# Substitutions in a minibinder against FlbT

The target is FlbT, a repressor of flagellar biosynthesis from Rhodospirillales. The site considered here is a mostly helical surface with adjoining loops.

Target sequence: MALKIKLKPHEKAIINGAVIQNGPRATEFIVKNFAQILREPEVMQQEDATTPAKRTYFAAQLMLLDPDNAEAYKARFQSLLDDLAQALTNKEMLGKLTAAAGAVAQDNYYQALRQIRDVIDYEQVLLEHPPVDADRTPPPGEAD

Starting minibinder, 72 residues: MSEELKKSIEEFEKSEKEYQEKKKRIDELLEKGLSLKETIREFNKIAKGAKRARGMLIWKVLRYFKQKEEKQ

A model of the two together, with the target as the first chain:
């Protein structure tokens, strides 16, 4: 419903497609009605969408960045989300994907992105402590 | 829409098309009734050089065999 937005000095945000840039001091304001909002640090670049959760994030982001084509992006988002959900076993993370899907169904793309961000963070922890890499060809002399 | 966003969308769509093509080939592979070991061997041939598609599709193979085991 109402959303409090905090911007650092000079930080940019997108509000309903308009790009705004904060002034020299930190600012706080309340958006009292629904709006499609994304702060610049939350924007994912296509070249960085390299994991299942990040690709799901990027698809949801397109609905916010390019709303005239949102229905096409919803279909892609759902396909990526379904594949991601089938790959995960953590019940808390699955719950966040369910919440993200519900948020997209209500055109609340920012909330969907927030939920998927938590799944991305979970993925990064797994990547920092990877299991055995089944796709890696071991160097000579390693058991595999 | 900015030119940068348009280019990013085009690159994203190309990557998704490649994924869907490999997914179709993996679906066809799973229908052959091969063992897990044989299926992984063939999967590796299909996913060669496609690091992102490999990461997304290996779980599809593993899920298939887990579900097959649970039906018994």
């Amino acid at each position: 419903m109402a959303l409090k937005i905090k911007l650092k000095p000079h930080e940019k945000a997108i509000i309903n497609g308009a790009v705004i840039q904060n002034g020299p001091r930190a600012t706080e304001f309340i958006v009292k009605n629904f709006a499609q909002i994304l702060r610049e640090p939350e924007v994912m670049q296509q070249e960085d969408a390299t994991t299942p959760a990040k690709r799901t994030y990027f698809a949801a982001q397109l609905m916010l960045l390019d709303p005239d084509n949102a229905e096409a992006y919803k279909a892609r988002f759902q396909s990526l989300l379904d594949d991601l959900a089938q790959a995960l076993t953590n019940k808390e993370m699955l719950g966040k994907l369910t919440a993200a899907a519900g948020a997209v169904a209500q055109d609340n793309y920012y909330q969907a992105l927030r939920q998927i961000r938590d799944v991305i963070d979970y993925e990064q922890v797994l990547l920092e402590h990877p299991p055995v890499d089944a796709d890696r060809t071991p160097p000579p002399g390693e058991a595999d | 829409m900015s030119e940068e966003l348009k280019k990013s969308i085009e690159e994203f769509e190309k990557s998704e098309k490649e994924y869907q093509e490999k997914k179709k080939r993996i679906d066809e592979l799973l229908e052959k009734g091969l063992s897990l070991k044989e299926t992984i061997r063939e999967f590796n041939k299909i996913a060669k050089g496609a690091k992102r598609a490999r990461g997304m599709l290996i779980w599809k193979v593993l899920r298939y065999f887990k579900q097959k085991e649970e039906k018994q």

Every complex described here is a computed model, and every outcome is predicted rather than measured. Each mutant is built from the running best and compared with it, beginning with the starting design, which has no reliable placement on FlbT. Residues belong to the binder unless identified as the target's.

## Threonine in place of Ser8, tyrosine in place of Phe12, asparagine in place of Tyr19, glutamate in place of Met56

Up, down, or flat: predicted binding after these substitutions?

Prediction: Down. Positions 8, 12 and 19 lie in the first helix, and position 56 in the third. Neither design can be placed reliably, so contacts cannot explain the decline. The starting design stays.

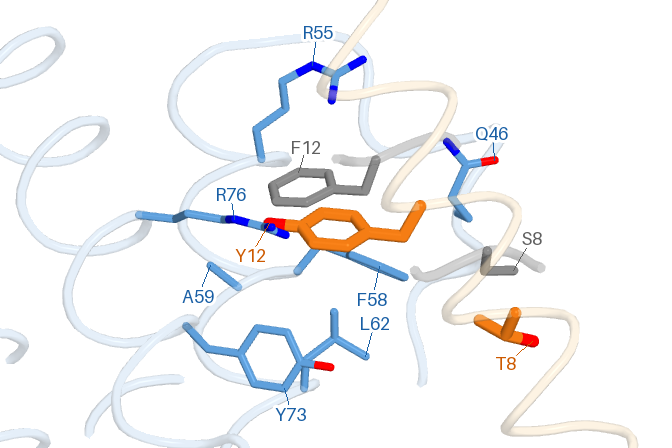
Tyrosine in place of Phe12 and threonine in place of Ser8 near target Arg55, Phe58 and Leu62, with old side chains gray, new ones orange and target residues blue. In every panel, a dashed line is a polar contact in that particular model; the text goes by what most predictions agree on, which may be fewer bonds.

## Lysine in place of Glu69

In your opinion, does lysine in place of Glu69 push predicted affinity up or down?

Prediction: Neither direction, it seems. The charge reverses near the end of the third helix, but the lysine finds no lasting partner on the target. It is not kept.

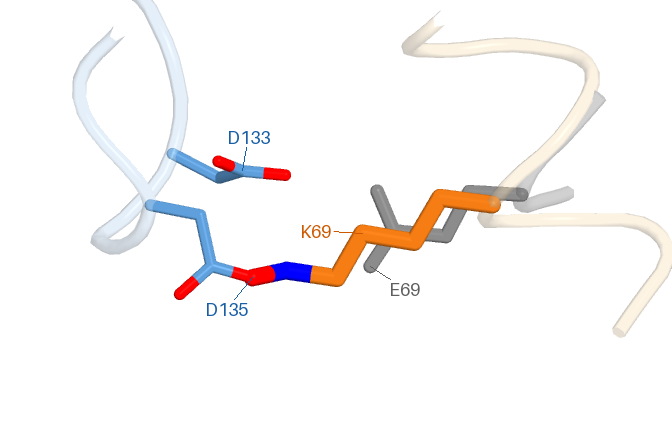
Lysine in place of Glu69 near target Asp133 and Asp135, with the old binder overlaid on the new pose.

## Leucine in place of Ile9

Can you tell me whether the Leu9 mutant gains or loses predicted affinity?

Prediction: It loses affinity. This first-helix side chain remains hydrophobic and changes only its branching. Shape may matter here, though neither design has a trustworthy pose to show why. Ile9 stays.

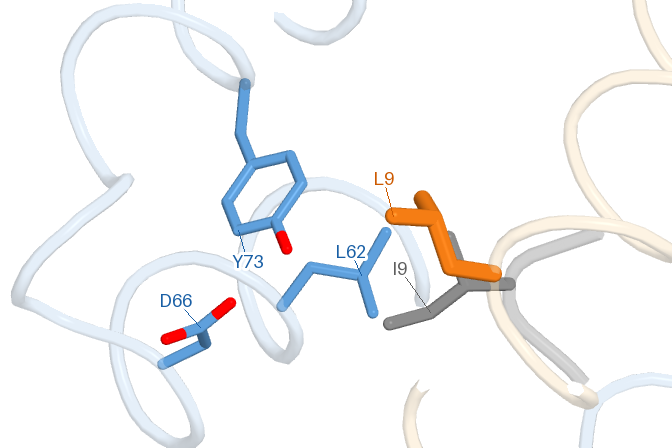
Leucine in place of Ile9, with target Leu62, Asp66 and Tyr73.

## Alanine in place of Ser8, tyrosine in place of Arg52

Could you kindly tell me whether this pair improves predicted affinity?

Prediction: Yes, affinity improves. The binder now takes a credible pose. Ala8 grazes target Gln46 and Phe58, while Tyr52, in the loop before the third helix, rests against target Thr50.

Alanine favors helices and tyrosine offers a broad, uncharged packing face, so either could be responsible. Both enter the running best.

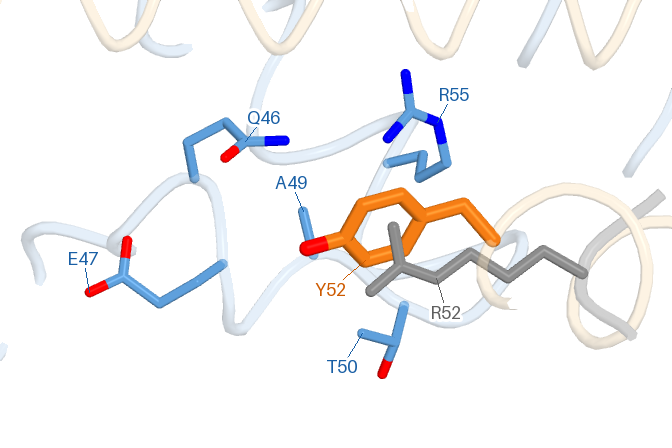
Tyrosine in place of Arg52, with target Glu47, Thr50 and Arg55.

## Proline in place of Leu5, glutamine in place of Phe12, glycine in place of Glu13, arginine in place of Lys45

Up, down, or flat: modelled binding for this mutant?

Prediction: Down, by a lot. In the running best, Leu5 meets target Leu65, Phe12 nestles among target Arg55, Phe58, Ala59, Leu62 and Arg76, and Glu13 forms a salt bridge with that Arg76. Lys45, in the second helix, has no regular partner.

The mutant has no dependable pose and is dropped. Proline and glycine may destabilize the first helix just as it loses hydrophobic and charged contacts.

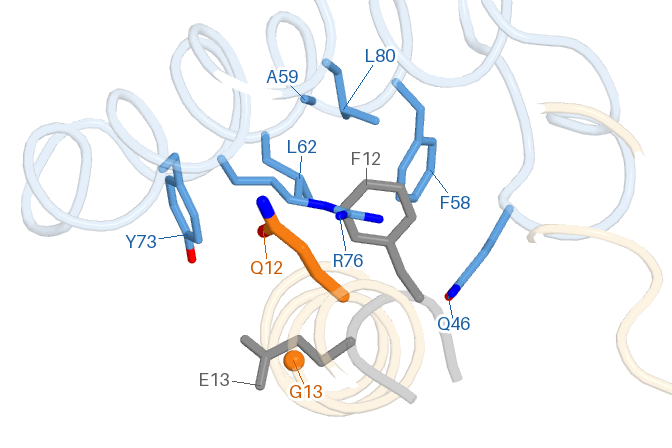
Glutamine in place of Phe12 and glycine in place of Glu13, with target Phe58, Leu62 and Arg76.

## Leucine in place of Phe12

Would you expect leucine in place of Phe12 to push affinity up or down?

Prediction: Down, sharply. Removing the ring that lies against target Arg55, Phe58 and Leu62 is enough to leave the binder's placement uncertain. Leucine is also hydrophobic, which suggests that this patch needs phenylalanine's size or flat face. Phe12 stays.

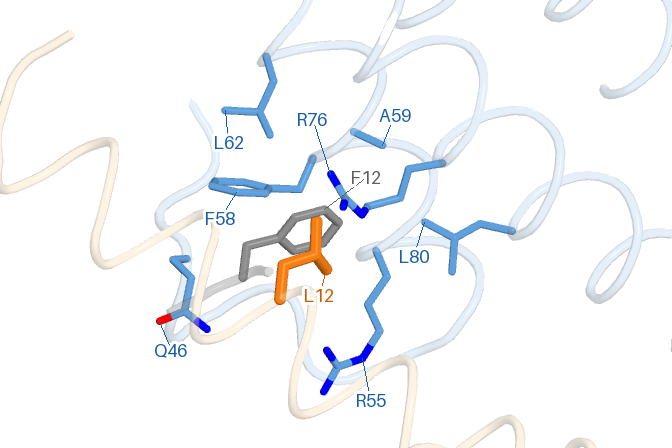
Leucine in place of Phe12, with target Arg55, Phe58 and Leu62.

## Glutamate in place of Met56

Does the Glu56 mutant gain or lose predicted affinity for the target?

Prediction: It loses a great deal. Met56 lies against target Thr51, Pro52 and Arg55, and with glutamate no convincing pose remains. Despite the nearby arginine, a carboxylate is probably costly to shield from water where a nonpolar chain fits. Met56 stays.

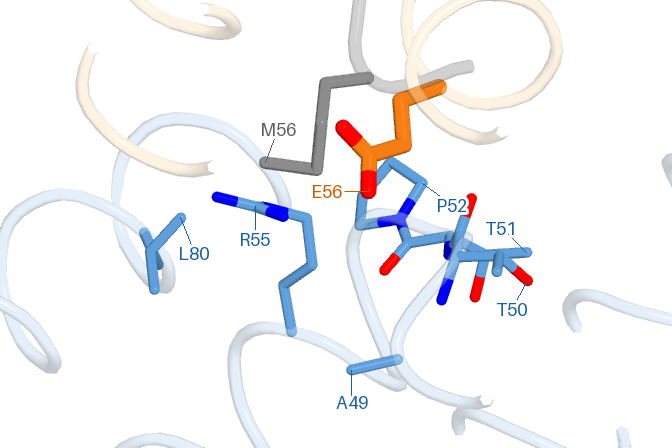
Glutamate in place of Met56, with target Thr51, Pro52 and Arg55.

## Tyrosine in place of Leu5, aspartate in place of Glu13, leucine in place of Met56, methionine in place of Gln67

Could you tell me whether these substitutions improve predicted affinity?

Prediction: No, affinity drops. Tyr5 still meets target Leu65, and Asp13 preserves the salt bridge to target Arg76. The binder shifts, with Leu56 keeping target Pro52 but exchanging target Thr51 and Arg55 for Asp83 and Leu84. Position 67 has no persistent contact in either design.

Similar chemistry in different shapes may fit less well, though no single cause is isolated. None is kept.

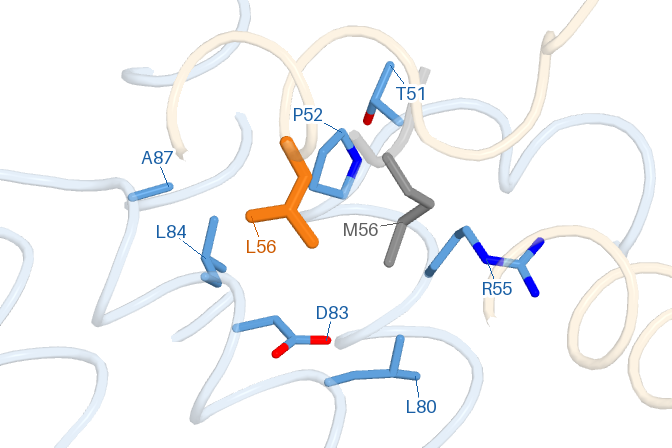
Leucine in place of Met56, with target Pro52, Asp83 and Leu84.

## Serine in place of Ala8, lysine in place of Glu21, phenylalanine in place of Leu57, lysine in place of Phe65

Up, down, or flat: predicted binding after this combination?

Prediction: Up. Previously unengaged positions in the third helix now reach a target loop: Phe57 presses on its Val132, and Lys65 brushes its Pro131. Ser8 grazes the same residues as alanine, so the earlier alanine appears dispensable. Position 21 remains without a partner.

As the pose shifts, Ile58 gains target Leu126 and Pro130, Phe12 loses target Ala59, and Tyr19 trades a hydrogen bond to target Asp83 for packing against target Arg55. The added nonpolar contact is a plausible cause, and all four substitutions carry forward.

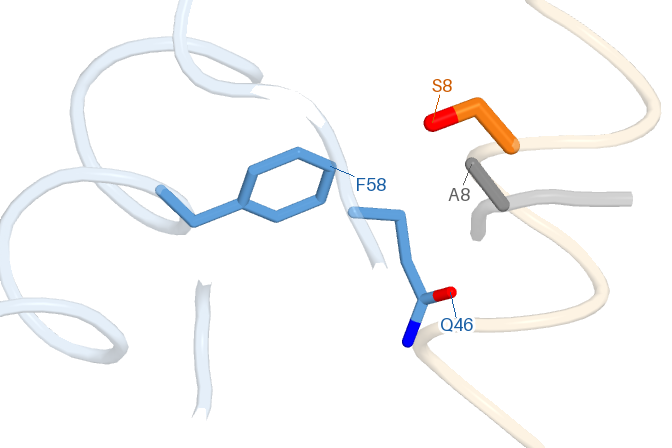
Serine in place of Ala8, with target Gln46 and Phe58.

## Methionine in place of Val61, phenylalanine in place of Lys65

In your view, does this pair push predicted affinity up or down?

Prediction: Down. Val61 and Lys65 both touch target Pro131, and neither replacement holds a contact. Ile58 also loses target Pro130, Met1 loses target Asp66, and Arg63 moves its hydrogen bond to the backbone of target Gln86. Bulkier groups may fit poorly beside the target's proline loop. The pair is dropped.

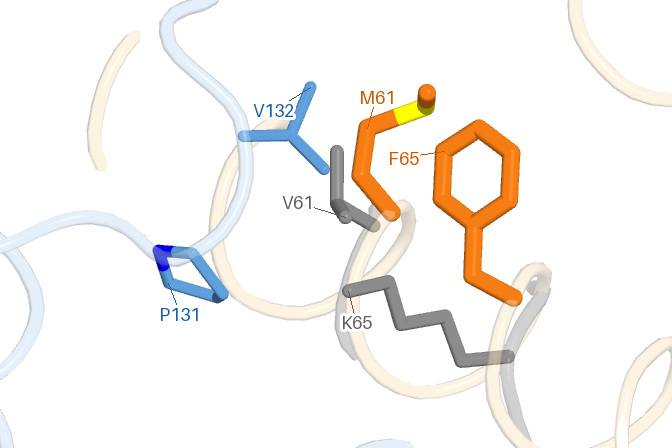
Methionine in place of Val61 and phenylalanine in place of Lys65, with target Pro131 and Val132.

## Phenylalanine in place of Ser8, leucine in place of Phe12, methionine in place of Phe57, tryptophan in place of Lys66

Can you say whether this mutant gains or loses predicted affinity?

Prediction: It loses heavily, and its pose becomes uncertain. The mutant adds bulk beside target Gln46 and Phe58, removes the rings at 12 and 57, and gives up the lysine that hydrogen-bonds to the backbone of target Ala85, Gln86 and Leu88. Leu12, already harmful alone, might suffice to explain the loss. Nothing carries forward.

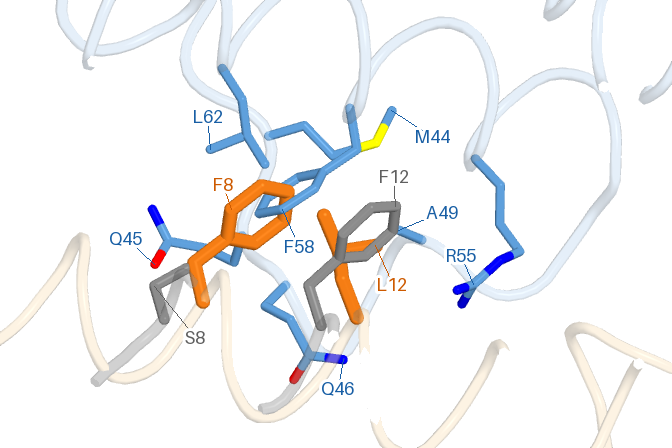
Leucine in place of Phe12 and phenylalanine in place of Ser8, overlaid on the earlier pose near target Gln46, Arg55 and Phe58.

## Isoleucine in place of Trp59, glutamate in place of Leu62, tyrosine in place of Lys66, phenylalanine in place of Gln67

Would you kindly say whether these third-helix substitutions improve predicted affinity?

Prediction: No, affinity drops. Trp59 sits among target Pro52, Leu84, Ala87, Leu88 and Val119 and hydrogen-bonds to target Glu123. The smaller isoleucine keeps only part of that packing and has no side-chain donor.

Leu62 leans on target Ala87 and Leu126, whereas glutamate only skims the surface. Tyr66 loses the lysine's hydrogen bonds, and position 67 remains unengaged. Any of these losses could contribute, and the running best stands.

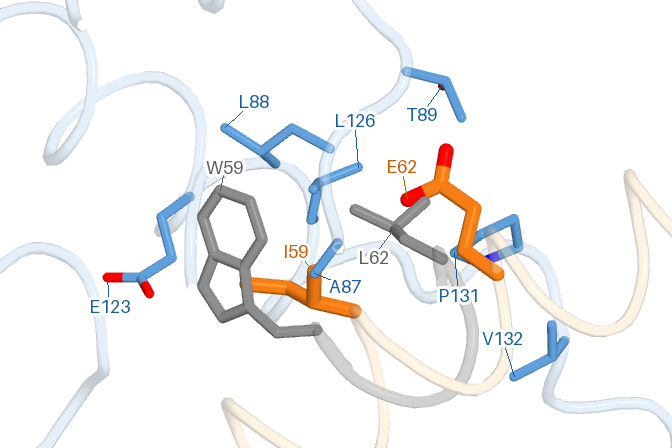
Isoleucine in place of Trp59 and glutamate in place of Leu62, with target Ala87, Glu123 and Leu126.

## Phenylalanine in place of Thr39

Up, down, or flat: predicted binding with phenylalanine in place of Thr39?

Prediction: Up, by a lot. Neither residue at this second-helix position touches the target consistently, so direct contact does not explain the gain.

Elsewhere, Glu16 gains target Leu80 and Ile40 gains target Arg136. Tyr52 loses target Thr50, Leu62 loses target Leu126, and Asp27 approaches the like charge of target Asp83. The ring may adjust how the binder's own helices pack together. Phe39 joins the running best.

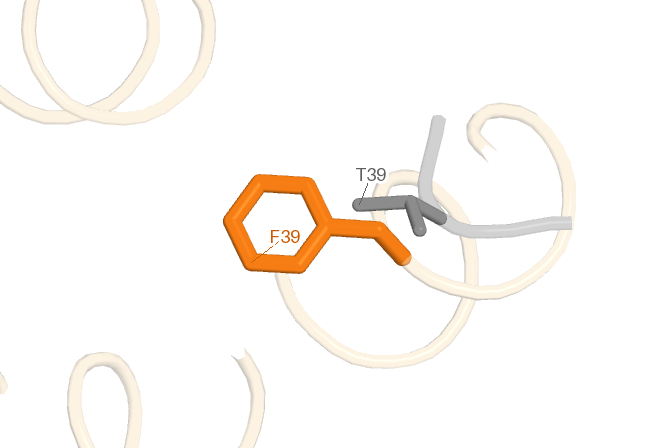
Phenylalanine in place of Thr39, with no target residue near enough to draw.

## Tryptophan in place of Tyr19, histidine in place of Lys23, tyrosine in place of Lys51, glutamine in place of Lys66

Which way would you expect these substitutions to push affinity?

Prediction: Down, steeply. Tyr19 rests on target Arg55, which tryptophan only grazes. His23 reduces a salt bridge with target Asp83 to a hydrogen bond, and Tyr51 loses the loop lysine's contacts with target Thr50 and Ala143.

Gln66 still touches target Thr89 but loses the backbone hydrogen bonds. Lysine probably suits that spot because the end of a target helix presents carbonyl oxygens to its positive charge. Blame cannot be apportioned, and none is kept.

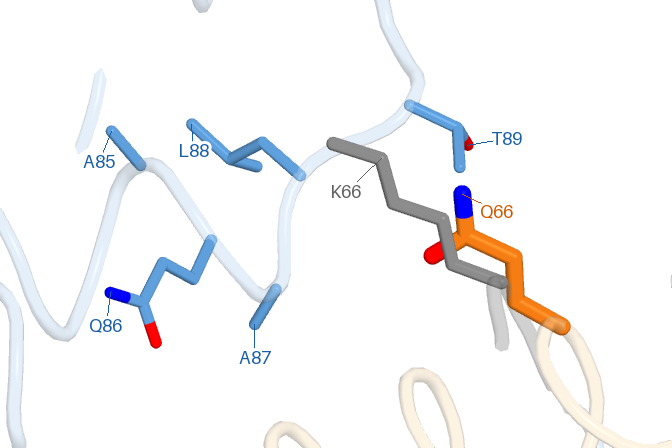
Glutamine in place of Lys66, with target Ala85, Gln86, Leu88 and Thr89.

## Tryptophan in place of Ser15, valine in place of Phe57

Does this mutant gain or lose predicted affinity for FlbT?

Prediction: It loses a great deal. Ser15 hydrogen-bonds to target Arg55, while the bulky tryptophan makes only glancing contact. Phe57 spans target Val132, Thr137 and Pro138, which valine seems too short to reach. Ile40 also parts from target Arg136, and Lys51 from target Thr50. Either substitution could be responsible, and both are dropped.

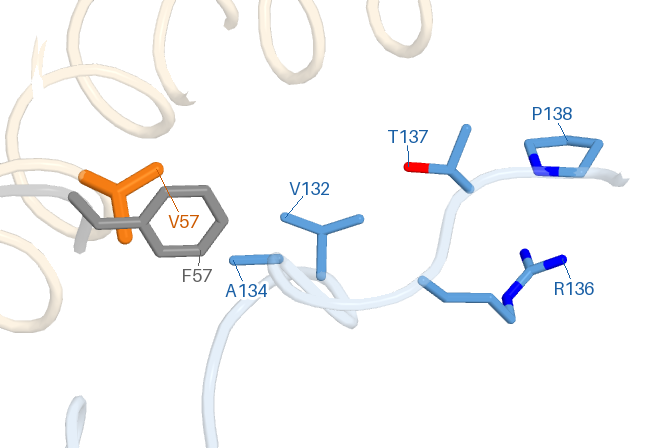
Valine in place of Phe57, with target Val132, Thr137 and Pro138.

## Leucine in place of Ile9, tyrosine in place of Glu11, glutamine in place of Tyr19, tyrosine in place of Lys51

May I ask whether this combination improves predicted affinity?

Prediction: No, affinity drops greatly. In the running best, Ile9 meets target Leu62 and Asp66, Glu11 meets target Gln46, Tyr19 meets target Arg55, and Lys51 meets target Thr50 and Ala143. The mutant cannot be placed reliably, so its contacts are unknown. Leu9 is a suspect, being unfavorable alone in the starting design. None is kept.

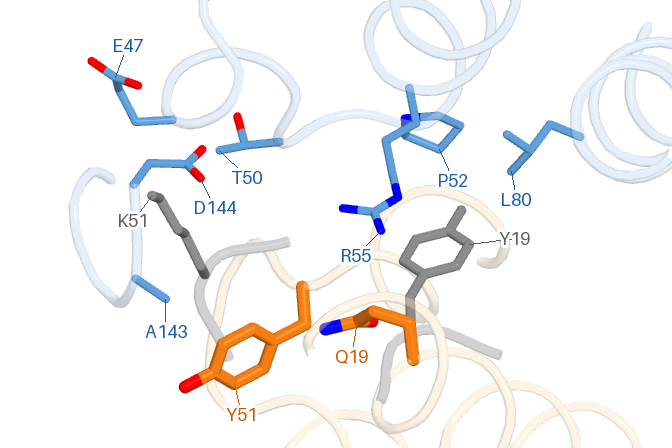
Tyrosine in place of Lys51 and glutamine in place of Tyr19, overlaid on the earlier pose near target Thr50, Arg55 and Ala143.

## The overall best design

The best design differs from the start by Lys21, Phe39, Tyr52, Phe57 and Lys65. It is predicted to bind far better, with a confidently modelled interface.

Its sequence: MSEELKKSIEEFEKSEKEYQKKKKRIDELLEKGLSLKEFIREFNKIAKGAKYARGMFIWKVLRYKKQKEEKQ

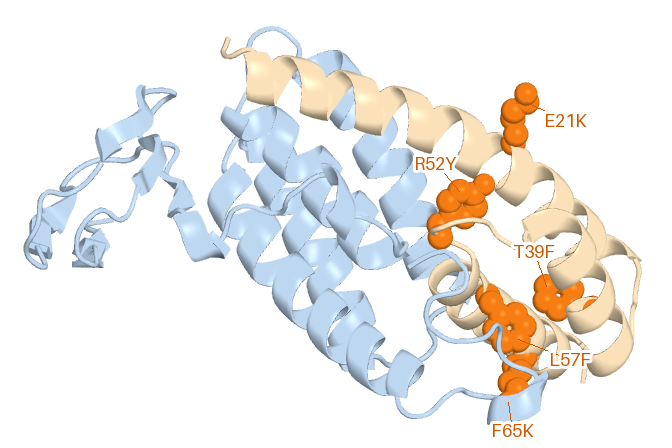
The whole final complex, with the target pale blue, the binder pale orange and side chains that differ from the start as orange spheres.

## What does FlbT want from a binder?

Along the first helix, the predictions favor phenylalanine at 12 against target Arg55, Phe58 and Leu62, with aliphatic Leu5 and Ile9 alongside. Small, polar Ser15 and aromatic Tyr19 also engage target Arg55. Glu13, Glu16 and Lys23 supply opposite charges for target Arg76, Arg55 and Asp83, respectively.

Along the third helix, they favor tryptophan at 59 for hydrophobic packing and a hydrogen bond, a ring at 57 and compact nonpolar residues at 58 and 61 for the target's proline-rich stretch, and lysine at 66 for the target's backbone. These preferences rest on modelled contacts and combined substitutions.

Single substitutions give firmer evidence, favoring phenylalanine at 39 despite its lack of target contact, and arguing against leucine at 9 or 12 and glutamate at 56. More tentatively, the predictions disfavor helix breakers in the first helix and extra bulk at 15, 61 and 65.